Biochemist: What surface does this minibinder cover on its target, the F-93 winged-helix domain-containing protein?

Target: MKSNFLTNHALVIRAIYLHQGCNVNEALKYSGLAPNTFYKVKVELVEDGFVEEKEIQEGKIKKKKLYLTNKGKDVAQGLLCLMDALEKAGEAITEA

Starting binder: MSEEKLKKLEEEHKNLVKEFENRKKRITKYPVSKSFEKSLKKWFESQEKQLEENKKLIELLKKKLEEEKKKKKNQ

Modelled complex:
């Protein structure tokens, strides 16, 4: 299964890539990871410059929203989208 | 199997190889934690394996088309 093949970093990147601007709890849910694992990976990705946390004031409450940086989008496109394209190309060649 | 279809598959493969190499070169320059570096290496290895398999499949198609050409010449 593709999700079992993906590393923890790929799962977090994919969650945010598909749901840019989601809050932290949404990203945790979308990643399918245990909370401790998710938070460790998220911190690494933020520190490495692939994920951006933006605080947005909504009334009296500050909310954190998650975005991929340009580096994060580059990684997501290259590692998730390109792999899908490679697999589809292999299927087309096999079916020929 | 037409020569036109084979040529399109080869062109797509060439484009995917070029895209892969360009992104790998760019991404490996990004500073990353050691755990993320291990993740990236696994992802690159998986993509390299798929590219190699696709190349082998294209070579088989080339041999099949070449054999079909020999049959037509012998008729």
């Amino acid at each position: 299964m593709k999700s079992n093949f993906l590393t923890n970093h790929a799962l977090v990147i994919r969650a945010i890539y598909l749901h840019q601007g989601c809050n932290v709890n949404e990203a945790l849910k979308y990643s399918g990871l245990a909370p401790n694992t998710f938070y460790k990976v998220k911190v690494e990705l933020v520190e490495d410059g692939f994920v951006e946390e933006k605080e947005i004031q909504e009334g009296k409450i500050k909310k954190k929203k998650l975005y991929l940086t340009n580096k994060g989008k580059d990684v997501a496109q290259g590692l998730l989208c390109l792999m899908d394209a490679l697999e589809k190309a292999g299927e087309a060649i096999t079916e020929a | 199997m037409s020569e036109e279809k084979l040529k399109k598959l080869e062109e797509e493969h060439k484009n995917l190889v070029k895209e892969f190499e360009n992104r790998k070169k760019r991404i490996t320059k990004y500073p990353v934690s050691k755990s993320f570096e291990k993740s990236l290496k696994k992802w690159f290895e998986s993509q390299e394996k798929q590219l190699e398999e696709n190349k082998k499949l294209i070579e088989l198609l080339k041999k099949k088309l070449e054999e079909e050409k020999k049959k037509k010449k012998n008729q």

Structural biologist: Its two helices cover a largely hydrophobic strip running from V75 to A96 of the target, and its connecting loop sits by target D48 and F50. All structures and binding changes here are computational predictions, not observations.

Biochemist: Taking that binder as the parent sequence, what do F20R, R23K, F36L and L61H do?

Structural biologist: Binder F20 touches target L82, R23 pairs with target D74, F36 nestles among target H9, I13, L45 and F50, and L61 meets target I93 and A96. Computed binding goes down sharply. No reliable pose emerges, so lost aromatic packing is only a possible cause.

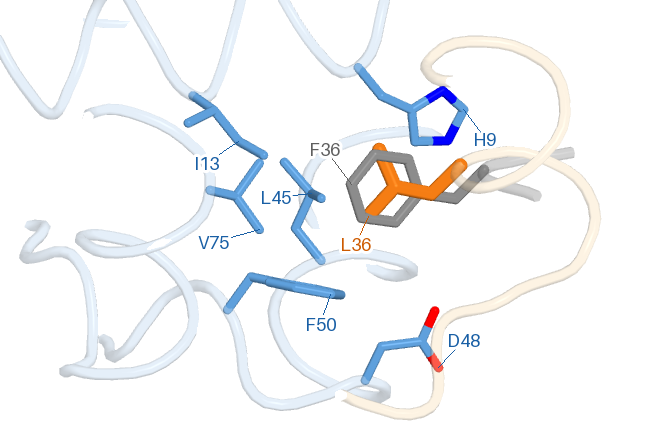
F36L near target H9, I13, L45 and F50, with the old side chain gray, the new one orange and target residues blue. Here and below, any dashes link polar atoms that lie close in one sampled model; some don't hold up in repeat predictions, and the text doesn't count them.

Biochemist: And F20L with S33K?

Structural biologist: F20 rests on target L82, and the backbone of S33 hydrogen-bonds to target D48. The calculation strongly disfavors this mutant. It cannot be placed with confidence, and either mutation could be responsible.

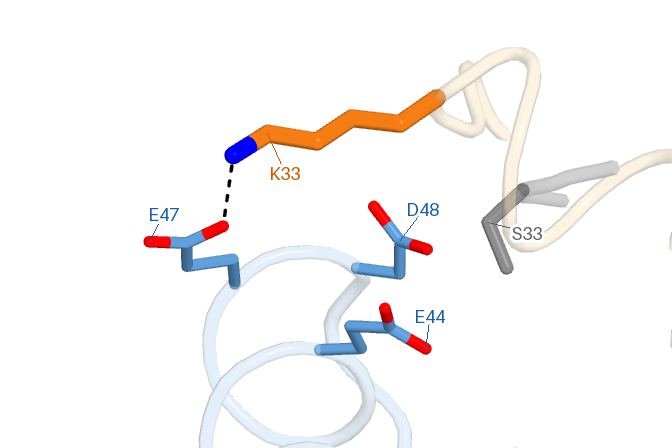
S33K beside target E44, E47 and D48.

Biochemist: What about K5Q, R23N, Q47F and L57K?

Structural biologist: K5 touches target A96, R23 pairs with target D74, Q47 bonds to the target backbone at G78 and L79, and L57 meets target I93. Computed binding goes down. F47 reaches target L82 and L86, but the R23 salt bridge and two hydrogen bonds to target T7 disappear, which may outweigh that packing.

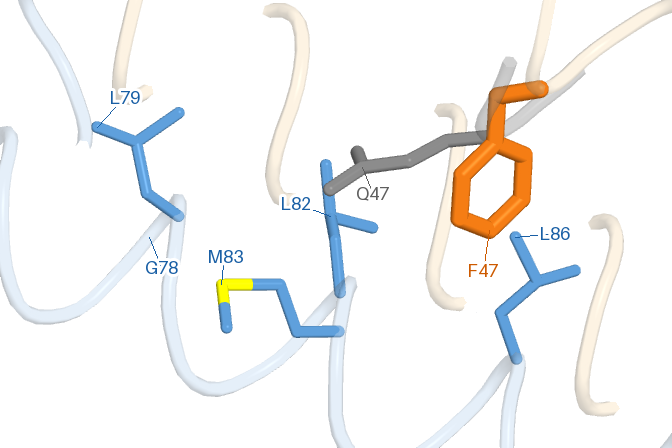
Q47F among target G78, L79, L82 and L86.

Biochemist: How about E12Q, L16E, N54D and I58L?

Structural biologist: E12 grazes target A89, L16 and N54 contact target L86, and N54 and I58 touch target I93. This is expected to be a much weaker binder. There is no dependable structure, though two new carboxylates would plausibly suit this hydrophobic strip poorly.

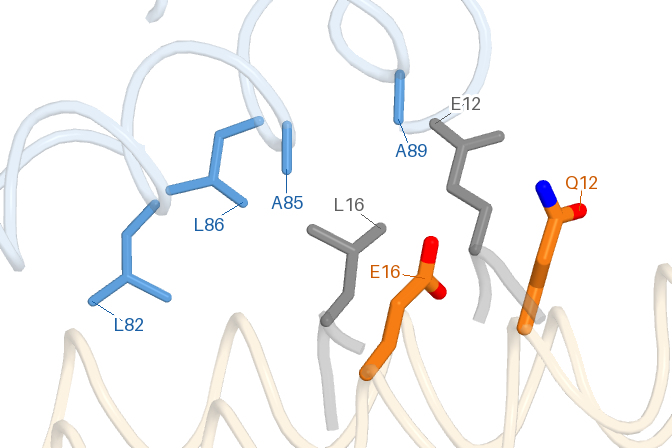
L16E and E12Q near target A85, L86 and A89.

Biochemist: What happens with V32A, W43F, S46E and L57R?

Structural biologist: V32 touches target F50, W43 bonds to target T7 amid broad packing, S46 skims target M83, and L57 meets target I93. Computed binding goes up, and this becomes the parent sequence. F43 settles against target L79 and M83, while R57 adds hydrogen bonds to target T94 and the G90 backbone. Either could help, but the mutations arrive together.

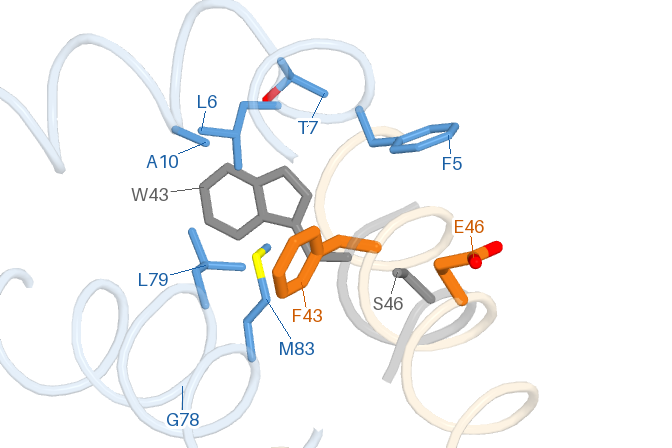
W43F and S46E near target T7, L79 and M83.

Biochemist: From there, I27R, F36Y, F43D and N54L?

Structural biologist: I27 lies on target D74 and V75, F36 in the pocket by target I13, F43 on target L79 and M83, and N54 on target I93. The mutant is heavily disfavored by the calculation. Its pose is uncertain, but burying charges at binder positions 27 and 43 is probably costly.

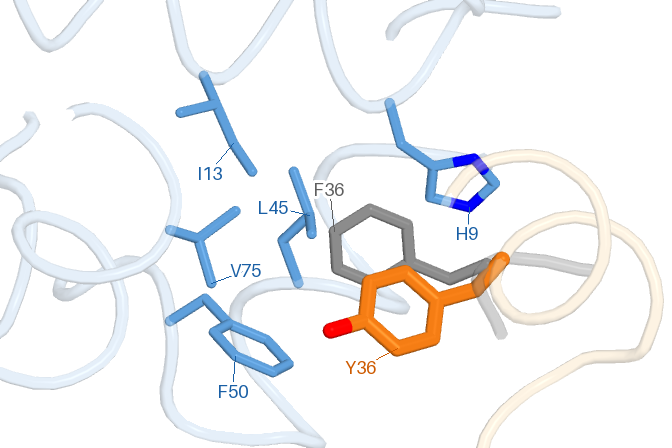
F36Y laid onto the parent's pose, among target H9, I13, L45 and F50.

Biochemist: What does R57Y do alone?

Structural biologist: R57 contacts target G90, I93 and T94. Computed binding goes down. Tyrosine keeps the packing against I93 but makes neither hydrogen bond, suggesting that arginine's polar tip contributes.

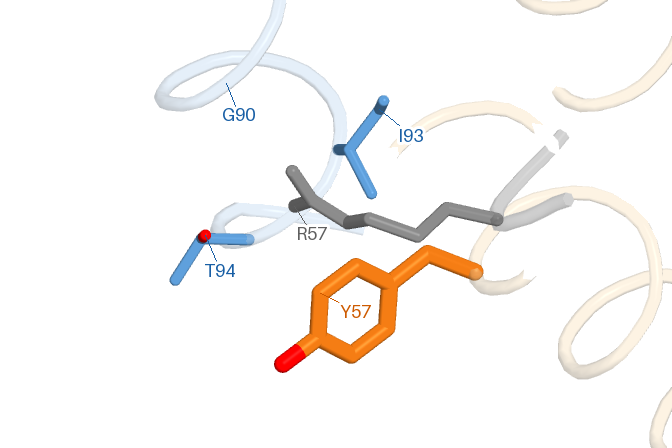
R57Y beside target G90, I93 and T94.

Biochemist: And Q47F alone?

Structural biologist: Here Q47 bonds to the target's G78 backbone and touches its L86. The calculation strongly favors this mutant, making it the parent sequence. The ring contacts target F5, L82 and L86, and binder F43 and E46 also gain contact with that F5. A shared hydrophobic cluster likely explains the gain, which the different accompanying residues may have masked or prevented in the earlier Q47F mutant.

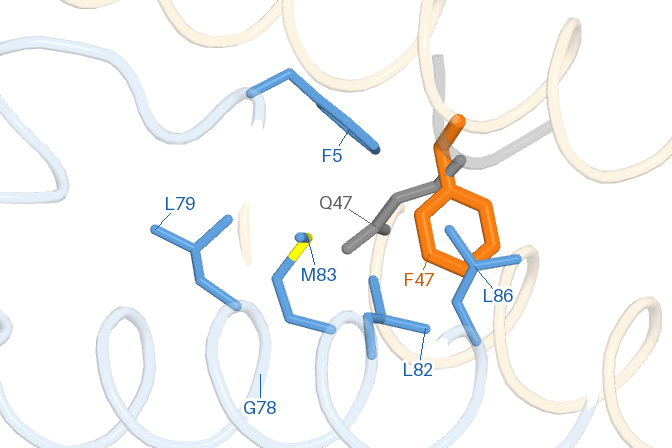
Q47F among target F5, L82 and L86.

Biochemist: What of E19G with S33E?

Structural biologist: E19 only brushes target C81, L82 and A85, while S33 bonds to target D48 through both backbone and side chain. A weaker binder is expected. E33 keeps the backbone bond but brings negative charge near target E47 and D48. Repulsion is plausible, and glycine may also loosen the first helix.

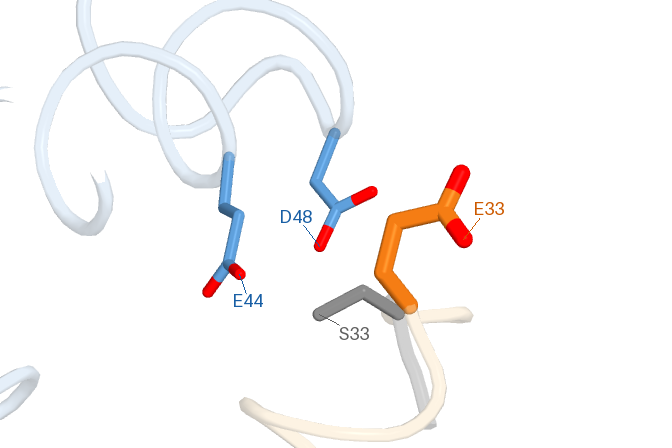
S33E beside target E44 and D48.

Biochemist: How does L9F fare?

Structural biologist: L9 sits against target A92 and I93. Computed binding goes down a long way. The ring adds target A96, but binder N54 loses target I93 and R57 loses its bond to target T94. The extra bulk may push neighboring contacts apart.

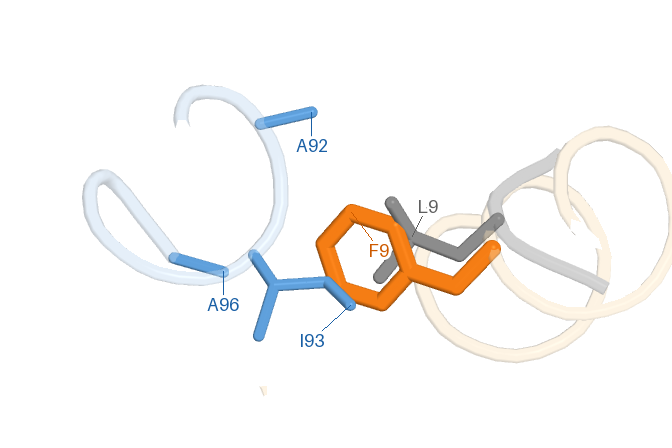
L9F against target A92, I93 and A96.

Biochemist: And Q50K?

Structural biologist: Q50 lies along target F5 and L86. Computed binding is essentially unchanged, so the parent sequence stays. Lysine keeps both contacts, presumably through its similar aliphatic stem.

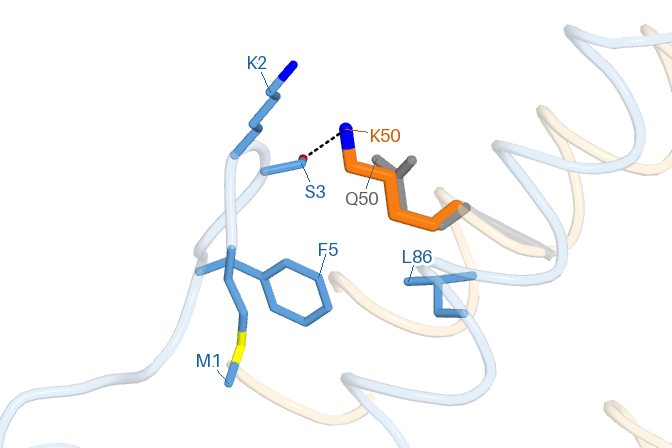
Q50K near target K2, F5 and L86.

Biochemist: What about R23H with A32V?

Structural biologist: R23 now lies across target G78, C81 and L82, and A32 touches target F50. The pair is strongly disfavored by the calculation. Both replacements keep those partners, so local contacts don't explain it. Losses elsewhere, at target L6, V75 and T94, hint at a shifted fit.

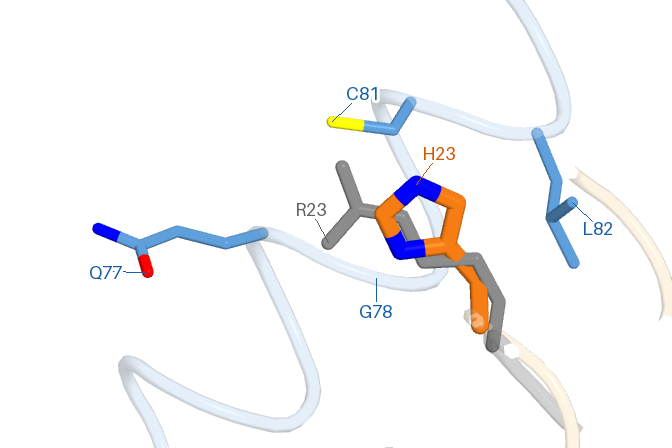
R23H beside target G78, C81 and L82.

Biochemist: And Y30S, A32M, Q50N and E53R?

Structural biologist: Y30 covers target F50, K71 and V75 and bonds to its D74. A32 touches target F50, Q50 meets target F5 and L86, and E53 has no lasting partner. Computed binding holds about level, and nothing is carried forward. S30 and N50 touch less, but new hydrogen bonds from the binder backbone to target K71 and T7 may compensate.

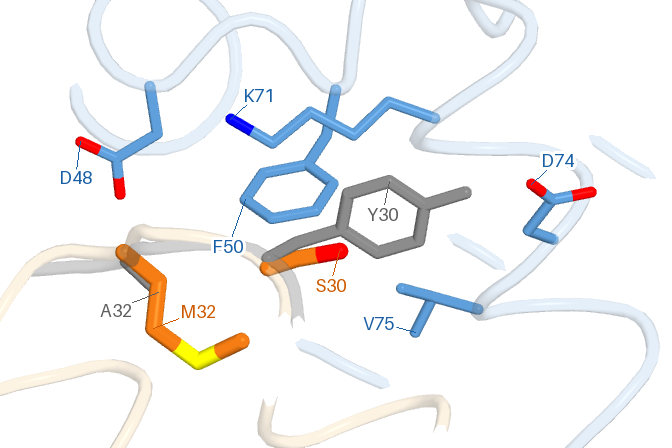
Y30S and A32M near target F50, K71 and D74.

Biochemist: What do E19D, I27V, P31A and F47Y give?

Structural biologist: Binder E19 and P31 make glancing contacts, I27 touches target V75, G78 and L79, and F47 sits among target F5, L82 and L86. The calculation shows no clear preference, leaving the parent sequence in place. V27 reaches less far, while Y47 keeps the ring's contacts and bonds to the target's L82 backbone. These conservative mutations seem tolerated together.

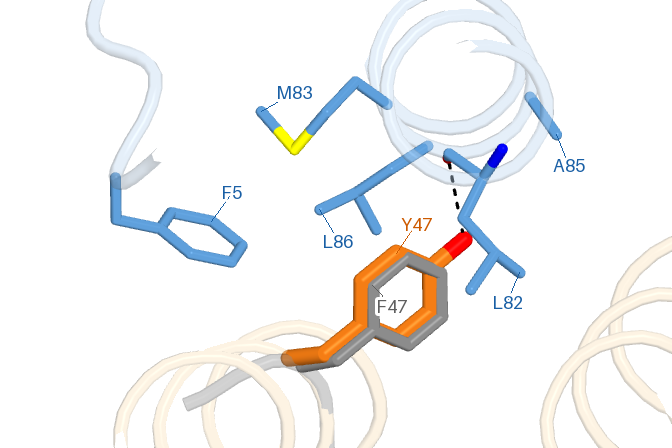
F47Y among target F5, L82 and L86.

Biochemist: How about S33Y, E46W, R57D and L61M?

Structural biologist: S33 bonds to target D48, E46 touches target F5, R57 bonds to target G90 and T94, and L61 grazes target I93 and A96. Computed binding goes down steeply. No convincing complex forms in the model; aspartate probably cannot replace arginine's bonds, and the new rings may crowd the interface.

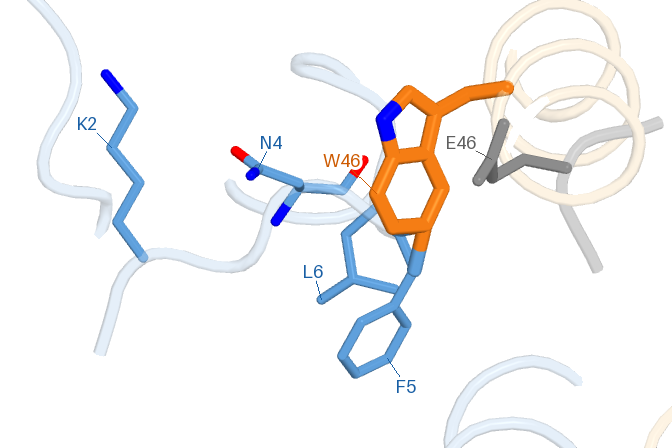
E46W near target N4, F5 and L6.

Biochemist: And E12M with S39E?

Structural biologist: E12 hardly reaches target A92, and S39 bonds to target T7. This is expected to be a stronger binder, and it becomes the parent sequence. M12 lies against target A89, A92 and I93, while E39 bonds to target T7 and H9, including the H9 backbone. Each seems better matched to its surroundings, one nonpolar and one polar, though their contributions aren't separated.

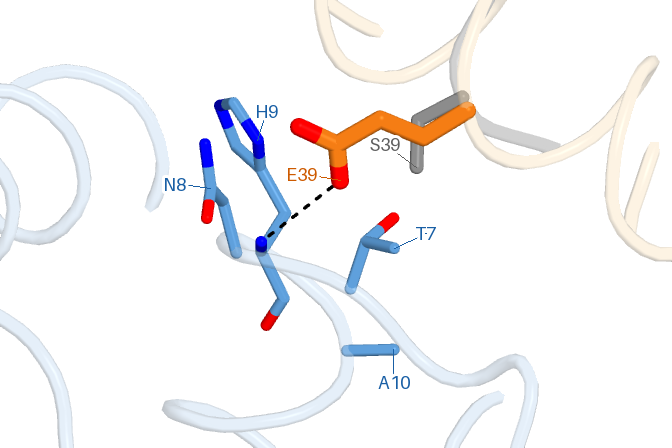
S39E beside target T7, N8 and H9.

Biochemist: What happens with Y30S, E39T, Q50V and R57E?

Structural biologist: Y30 bonds to target D74, E39 to target T7 and H9, and R57 to target T94, while Q50 touches target F5 and L86. Computed binding goes down markedly. The replacements still touch the target but make none of those hydrogen bonds, a likely reason for the drop.

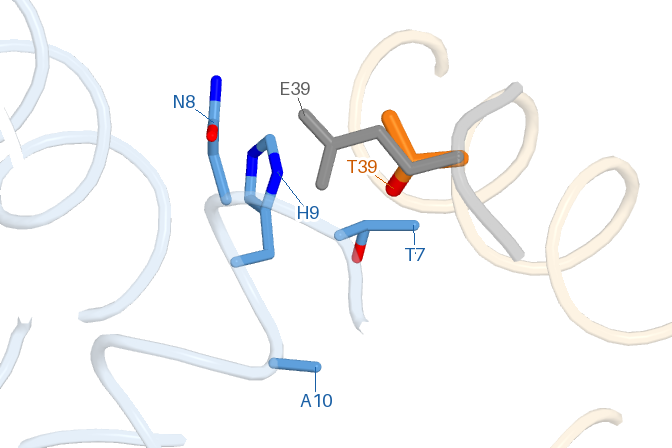
E39T beside target T7, N8 and H9.

Biochemist: Which design comes out best overall?

Structural biologist: The one carrying E12M, V32A, S39E, W43F, S46E, Q47F and L57R, which has a confidently modelled interface and is predicted to bind far better than the start: MSEEKLKKLEEMHKNLVKEFENRKKRITKYPASKSFEKELKKFFEEFEKQLEENKKRIELLKKKLEEEKKKKKNQ

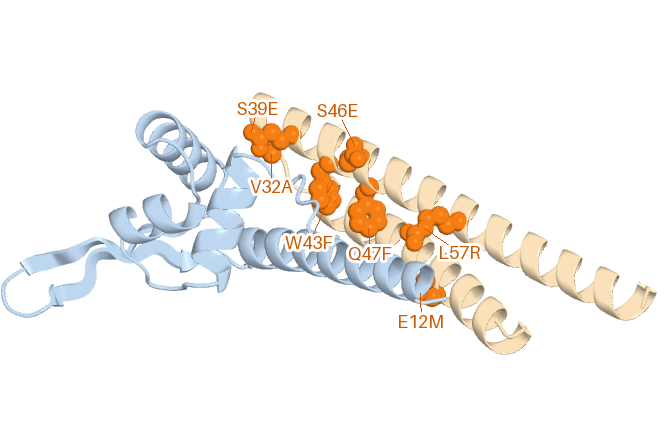
The final complex, with the target pale blue, the binder pale orange and side chains that differ from the start as orange spheres.

Biochemist: So what does this target want from a binder?

Structural biologist: The predictions favor a hydrophobic core with polar anchors. The clearest preference is an aromatic ring at binder position 47, alongside F43, against target F5, L82 and L86. Arginine at 57 is favored over tyrosine, apparently for its hydrogen bonds near target T94. Methionine at 12, facing target A89, A92 and I93, and glutamate at 39, facing target T7 and H9, are favored as a pair.

Binder L16, F20, R23, S33 and F36 look worth keeping, though they change only in combinations, while position 50 is more forgiving. The predictions argue against extra bulk at binder position 9 and, less directly, against charges on the hydrophobic strip or an acidic side chain beside target E47 and D48.